The target was a YCII-related domain-containing protein from Actinomycetes, or possibly a single domain of it. Its site combined a helical stretch rich in charged residues with neighboring strands bearing hydrophobic and aromatic side chains.

Target sequence: MTDYIVLLFGDTEAWWDTPEEERKAAYDAHGRFTEELERRGHTVIGGAELPRASEARSLAPHATSATDGPWTETAEQLGGYYEVRTDDLDDLMEVCTILSATGDAVEVRRTLSEEESA

The binder was a nanobody of 122 residues, with three variable loops, CDR1 to CDR3.

Starting sequence: QVQLVESGGGLVQAGGSLRLSCAASGSSISRYIVGWYRQAPGKQRELVAVIATDGRTYYADSVEGRSTISSDNAKNTVYLQLSSLKPEDTAVYYCNAWVRDPSRPFHGKDYWGQGTQVTVSS

All structures and binding effects described here were computed, not measured. Residues are numbered sequentially along each chain, not by an antibody convention. Each trial mutated the parent, meaning the best design so far. Mutated residues always belonged to the binder, and the partners they touched belonged to the target.

## Trial 1

The first variant was I33F+A52G+R100K+R104S. In the parent, Ile33 of CDR1 rested on the target's Glu20, and Ala52 of CDR2 grazed Glu21. In CDR3, Arg100 lay against Tyr27 and formed a salt bridge with Glu49, while Arg104 had no stable partner.

In the calculations, the set appeared to compromise binding, and no reliable pose emerged. Lysine kept the charge of Arg100 but lacked its flat guanidinium group, one possible cost among several.

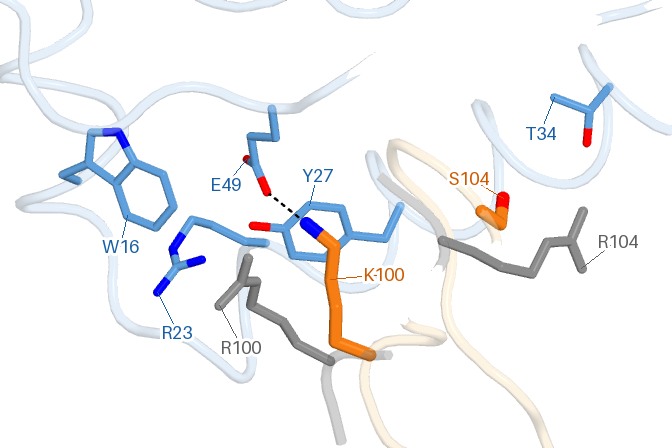
R100K and R104S near the target's Tyr27, Thr34 and Glu49, with old side chains gray, new ones orange and target residues blue. These views use one predicted model apiece and draw its polar contacts as dashes; some don't hold up in repeat predictions, and the text doesn't count them.

## Trial 2

P105I+D110Y changed CDR3. Pro105 sat against the target's Gly47 and Ala48, and Asp110 lay near the like-charged Asp28.

Predicted affinity was lower than the parent's, with no dependable placement. Removing a repulsion did not carry the pair; losing proline's rigidity or adding tyrosine's bulk may have outweighed it.

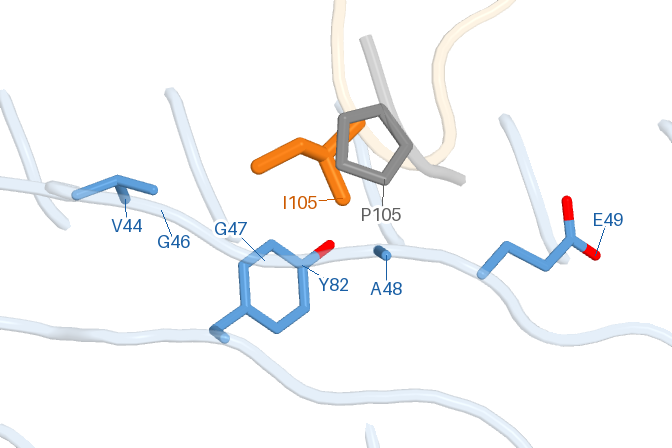
P105I beside the target's Gly47, Ala48 and Tyr82.

## Trial 3

Next came T53I+R56L+Y58W+R104I. In CDR2, Thr53 hydrogen-bonded to the target's Glu20, Arg56 touched Pro19 and paired with Glu21, and Tyr58 brushed Glu21. Arg104 made no lasting contact.

The model suggested that these mutations likely diminished binding, and it left the pose uncertain. Hydrophobic replacements for Thr53 and Arg56 plausibly left the target's glutamates short of polar partners.

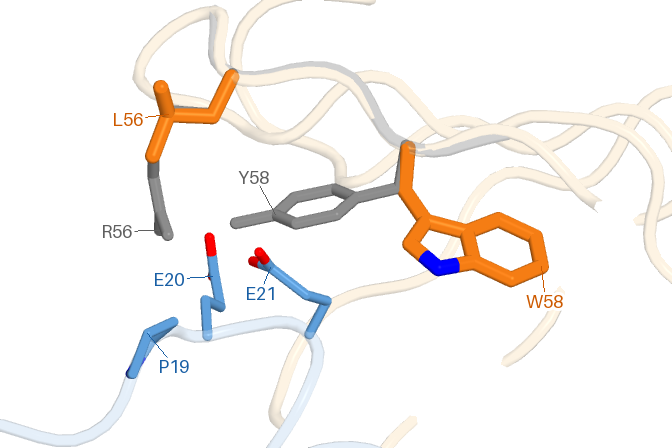
R56L and Y58W, laid onto the parent's pose, near the target's Pro19, Glu20 and Glu21.

## Trial 4

W98L+F106T replaced two aromatic residues of CDR3. Trp98 lay on the target's Lys24 and Tyr27, while Phe106 nestled among Leu8, His30, Ala48, Glu49, Gly80 and Tyr82.

The pair appeared to weaken modelled binding, and the complex could not be placed with confidence. Both replacements were smaller and probably covered less surface, though their effects were inseparable.

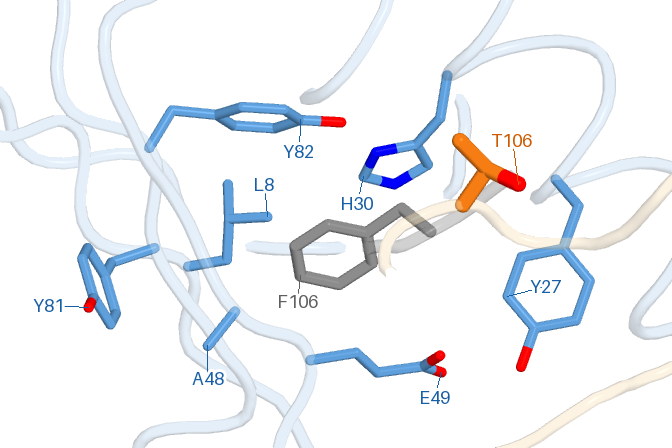
F106T, laid onto the parent's pose, among the target's Leu8, His30, Ala48 and Tyr82.

## Trial 5

Y58G+W98Y+R100G+F106M altered the light touch of Tyr58 on the target's Glu21, the packing of Trp98 on Lys24 and Tyr27, the bridge from Arg100 to Glu49, and the pocket contacts of Phe106.

Computed affinity fell below the parent's, and no clear binding mode was found. Glycine removed side chains and added flexibility, so the loss could not be assigned to the milder changes at 98 and 106.

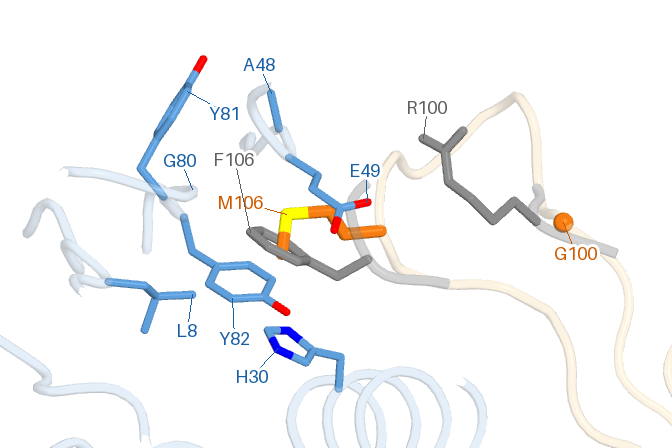
F106M and R100G near the target's Leu8, His30, Glu49 and Tyr82.

## Trial 6

I33T+T53I swapped residue types around the target's Glu20, which Ile33 leaned on and Thr53 hydrogen-bonded to.

By the model's account, the swap likely reduced binding, and its geometry was unresolved. Isoleucine at 53 had no side-chain donor, and a hydroxyl at 33 may have been no substitute.

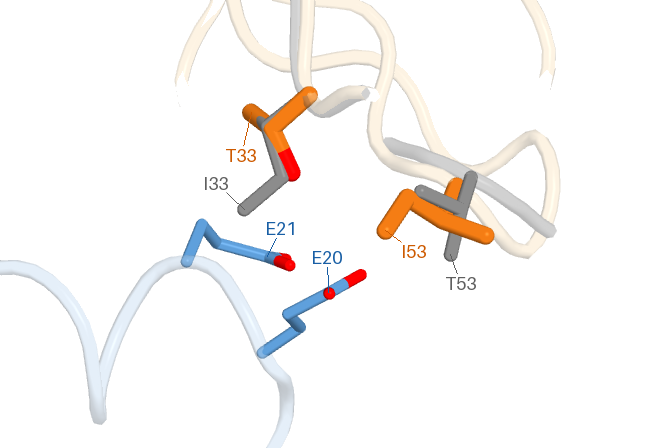
I33T and T53I, laid onto the parent's pose, beside the target's Glu20 and Glu21.

## Trial 7

T53Y+W98Y put tyrosines in place of Thr53, a partner of the target's Glu20, and Trp98, which covered Lys24 and Tyr27.

This appeared to impair predicted binding, again without a trustworthy pose. A rigid ring at 53 may have misplaced its hydroxyl, or tyrosine at 98 may have covered too little.

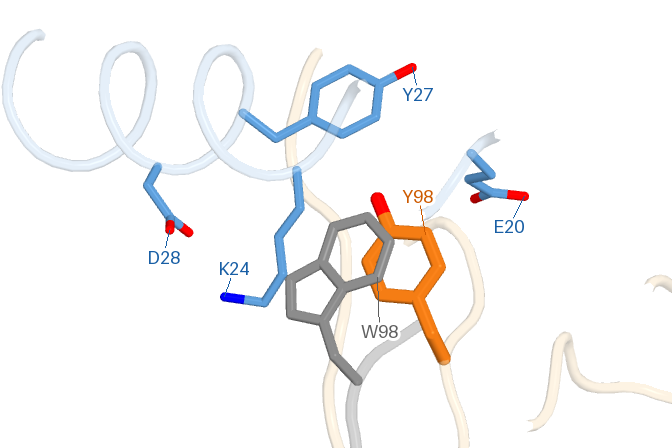
W98Y near the target's Glu20, Lys24, Tyr27 and Asp28.

## Trial 8

Y58L+D110S changed Tyr58, in marginal contact with the target's Glu21, and Asp110, close to Asp28.

The variant's expected affinity was lower than the parent's, and its position was uncertain. The contacts did not explain this, although both variants lacking Asp110 had now fared worse.

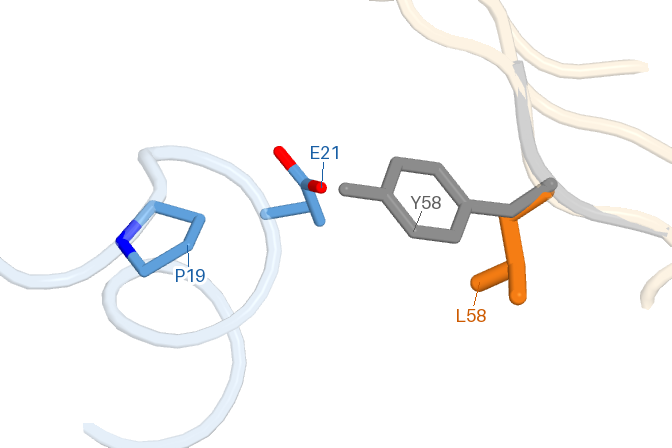
Y58L, laid onto the parent's pose, near the target's Pro19 and Glu21.

## Trial 9

A52S+G108K enlarged two small residues. Ala52 only skimmed the target's Glu21, as Gly108 in CDR3 did Tyr27.

The model indicated that the pair likely lessened binding and offered no firm pose. A lysine at 108 might have been repelled by the target's Lys24, but it was not tested alone.

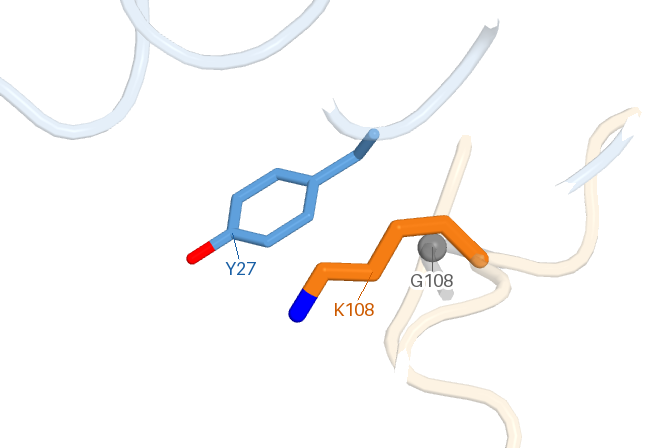
G108K beside the target's Tyr27.

## Trial 10

Y58F+F106L made conservative changes to Tyr58, at the edge of the target's Glu21, and Phe106, in the pocket lined by Leu8, His30 and Tyr82.

Computationally, binding appeared to suffer, with no convincing arrangement of the chains. Threonine, methionine and leucine at 106 had each featured in a poorer variant. That suggested a need for the ring, although other mutations always accompanied them.

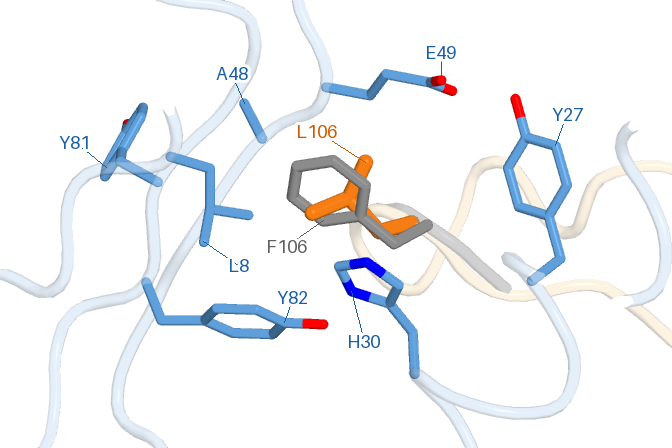
F106L among the target's Leu8, His30, Ala48 and Tyr82.

## Trial 11

I33Y+H107T replaced Ile33, on the target's Glu20, and His107 of CDR3, which lay against Gly31 and Thr34 and hydrogen-bonded to the latter.

Modelled affinity was below the parent's, and the pose was unreliable. Threonine may have been too short to reach the helix, or tyrosine too large beside Glu20. The starting design was still the parent.

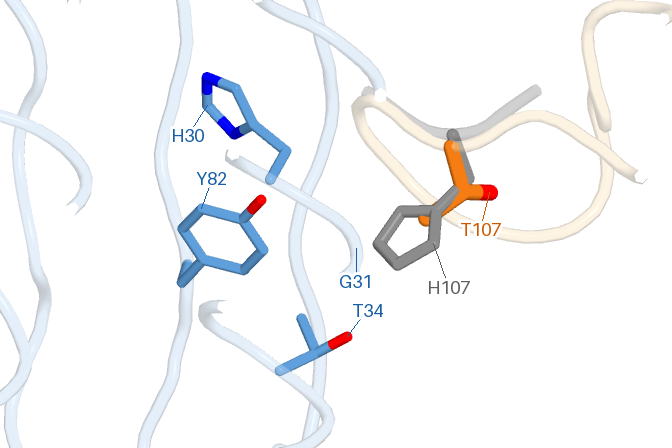
H107T near the target's His30, Gly31 and Thr34.

## Trial 12

A52S+T53R+Y58L+R100Y followed. Ala52 and Tyr58 lightly touched the target's Glu21, Thr53 hydrogen-bonded to Glu20, and Arg100 engaged Tyr27 and Glu49.

According to the model, this set likely enhanced binding, and it became the parent.

Arg53 formed a salt bridge and a backbone hydrogen bond with Glu20. Ser52 settled against Glu20 and Glu21, and Leu58 against Glu21 and Glu22, whereas Tyr100 only grazed Glu49. The binder's framework Tyr37 gained hydrogen bonds to Lys24 and Asp28, and its Arg56 left Pro19.

A closer, charge-matched fit of CDR2 to the glutamates was the likely reason, though no mutation was isolated. A52S and Y58L had both appeared in poorer variants, a reminder that a losing combination can contain acceptable mutations.

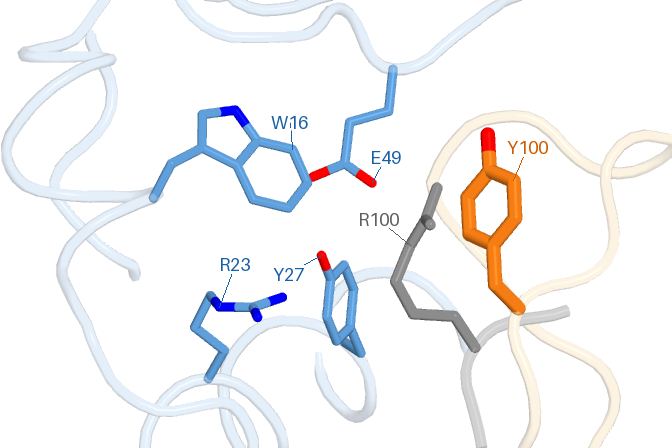
R100Y near the target's Trp16, Arg23, Tyr27 and Glu49.

## Trial 13

I33V+Y100W shortened Ile33, which rested on the target's Glu20, and enlarged Tyr100, which scarcely reached Glu49.

The pair appeared neutral for predicted binding and was not carried forward. Val33 still met Glu20, Trp100 remained marginal, and the binder's Val50 picked up Lys24. Largely unchanged contacts fitted the unchanged result.

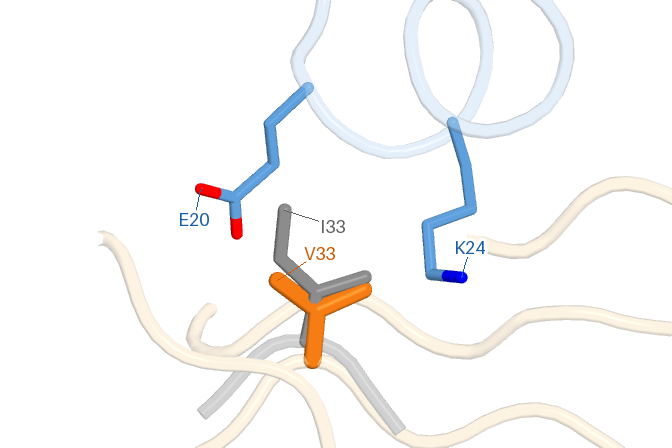
I33V near the target's Glu20 and Lys24.

## Trial 14

P105V+G108I returned to CDR3. In this parent, Pro105 touched the target's Gly47, Ala48 and Tyr82, and Gly108 had no consistent partner.

Predicted affinity was far higher than the parent's, and both mutations were kept.

Ile108 packed against Lys24 and Tyr27, and Val105 added Glu49 to proline's contacts. The binder's Tyr100 and Phe106 also reached Tyr27 and its Ile33 reached Glu21, while its Tyr37 lost Lys24 and Asp28. Isoleucine probably filled a gap between the lysine's aliphatic stem and the tyrosine ring, without the charge that G108K had brought. This trial alone could not divide the credit.

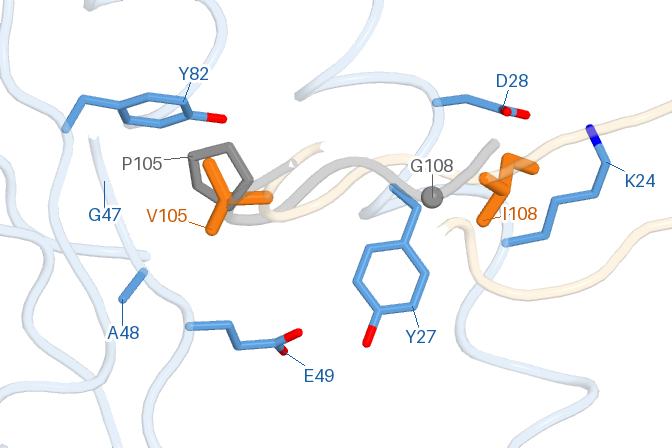
P105V and G108I with the target's Lys24, Tyr27, Gly47, Ala48 and Tyr82.

## Trial 15

L58I+N96F changed Leu58, then lying on the target's Glu22, and Asn96, which brushed Lys24 from the base of CDR3.

The model implied that the pair likely diminished binding, so it was dropped. Yet Ile58 touched both Glu21 and Glu22, and Phe96 packed on Lys24. These added contacts did not account for the loss.

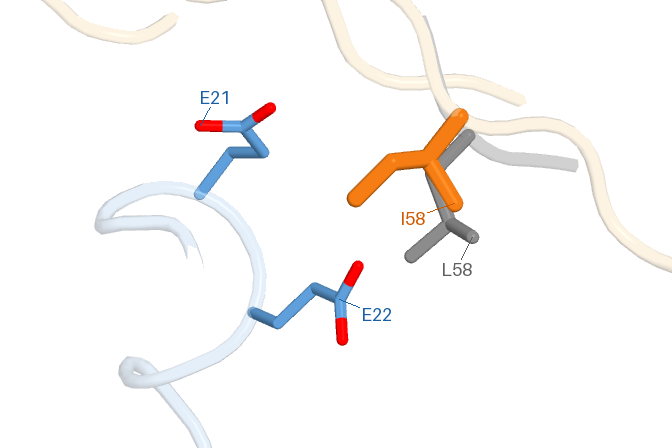
L58I beside the target's Glu21 and Glu22.

## Trial 16

Y100R+V105P restored two starting residues. Tyr100 by now lay on the target's Tyr27 and hydrogen-bonded to Glu49, while Val105 touched Gly47, Ala48, Glu49 and Tyr82.

In the calculations, the pair appeared to boost binding, and it was retained.

Arg100 regained its salt bridge with Glu49 and both packed on and hydrogen-bonded to Tyr27. Pro105 touched just Gly47 and Ala48, and the binder's Phe106 lost Tyr27. The charge pair, proline's stiffness, or both may have outweighed the lost packing. Since valine proved dispensable, Ile108 was the likelier source of the gain in trial 14.

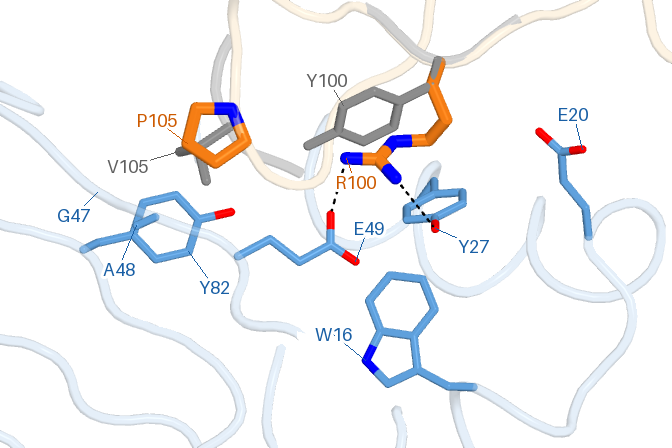
V105P and Y100R with the target's Tyr27, Gly47, Ala48 and Glu49.

## The resulting design

The variant from trial 16 was the best overall. It differed from the start by A52S+T53R+Y58L+G108I, was predicted to bind far better, and had a confidently modelled interface.

Final sequence: QVQLVESGGGLVQAGGSLRLSCAASGSSISRYIVGWYRQAPGKQRELVAVISRDGRTLYADSVEGRSTISSDNAKNTVYLQLSSLKPEDTAVYYCNAWVRDPSRPFHIKDYWGQGTQVTVSS

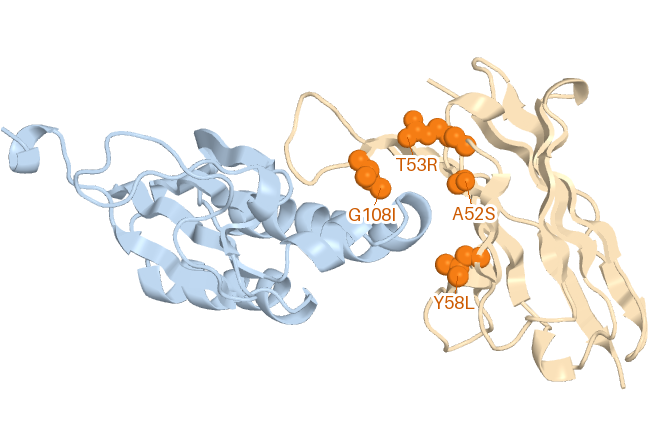
The whole final complex, with the target pale blue, the binder pale orange and side chains that differ from the start as orange spheres.

## What the target wanted

At the target's acidic patch, the predictions favored positive side chains in CDR2, with Arg53 meeting Glu20 and Arg56 meeting Glu21. Around them fitted the small Ser52, the aliphatic Leu58, and isoleucine or possibly valine at 33.

In CDR3, they favored Trp98 and a hydrophobic Ile108 over the target's Lys24 and Tyr27, and Arg100 between Tyr27 and Glu49. Pro105 lay against the strand, the ring of Phe106 filled the pocket by Leu8, His30 and Tyr82, and His107 and Arg104 hydrogen-bonded to Thr34. The binder's Asp110, despite its nearness to Asp28, ended in a salt bridge with Lys24.

The predictions argued against smaller side chains at 98, 106 and 107, aromatic ones at 33, hydrophobic ones at 53 and 56, lysine at 108, and removal of Asp110. Each of these was tested only in combination, so the cautions remained tentative.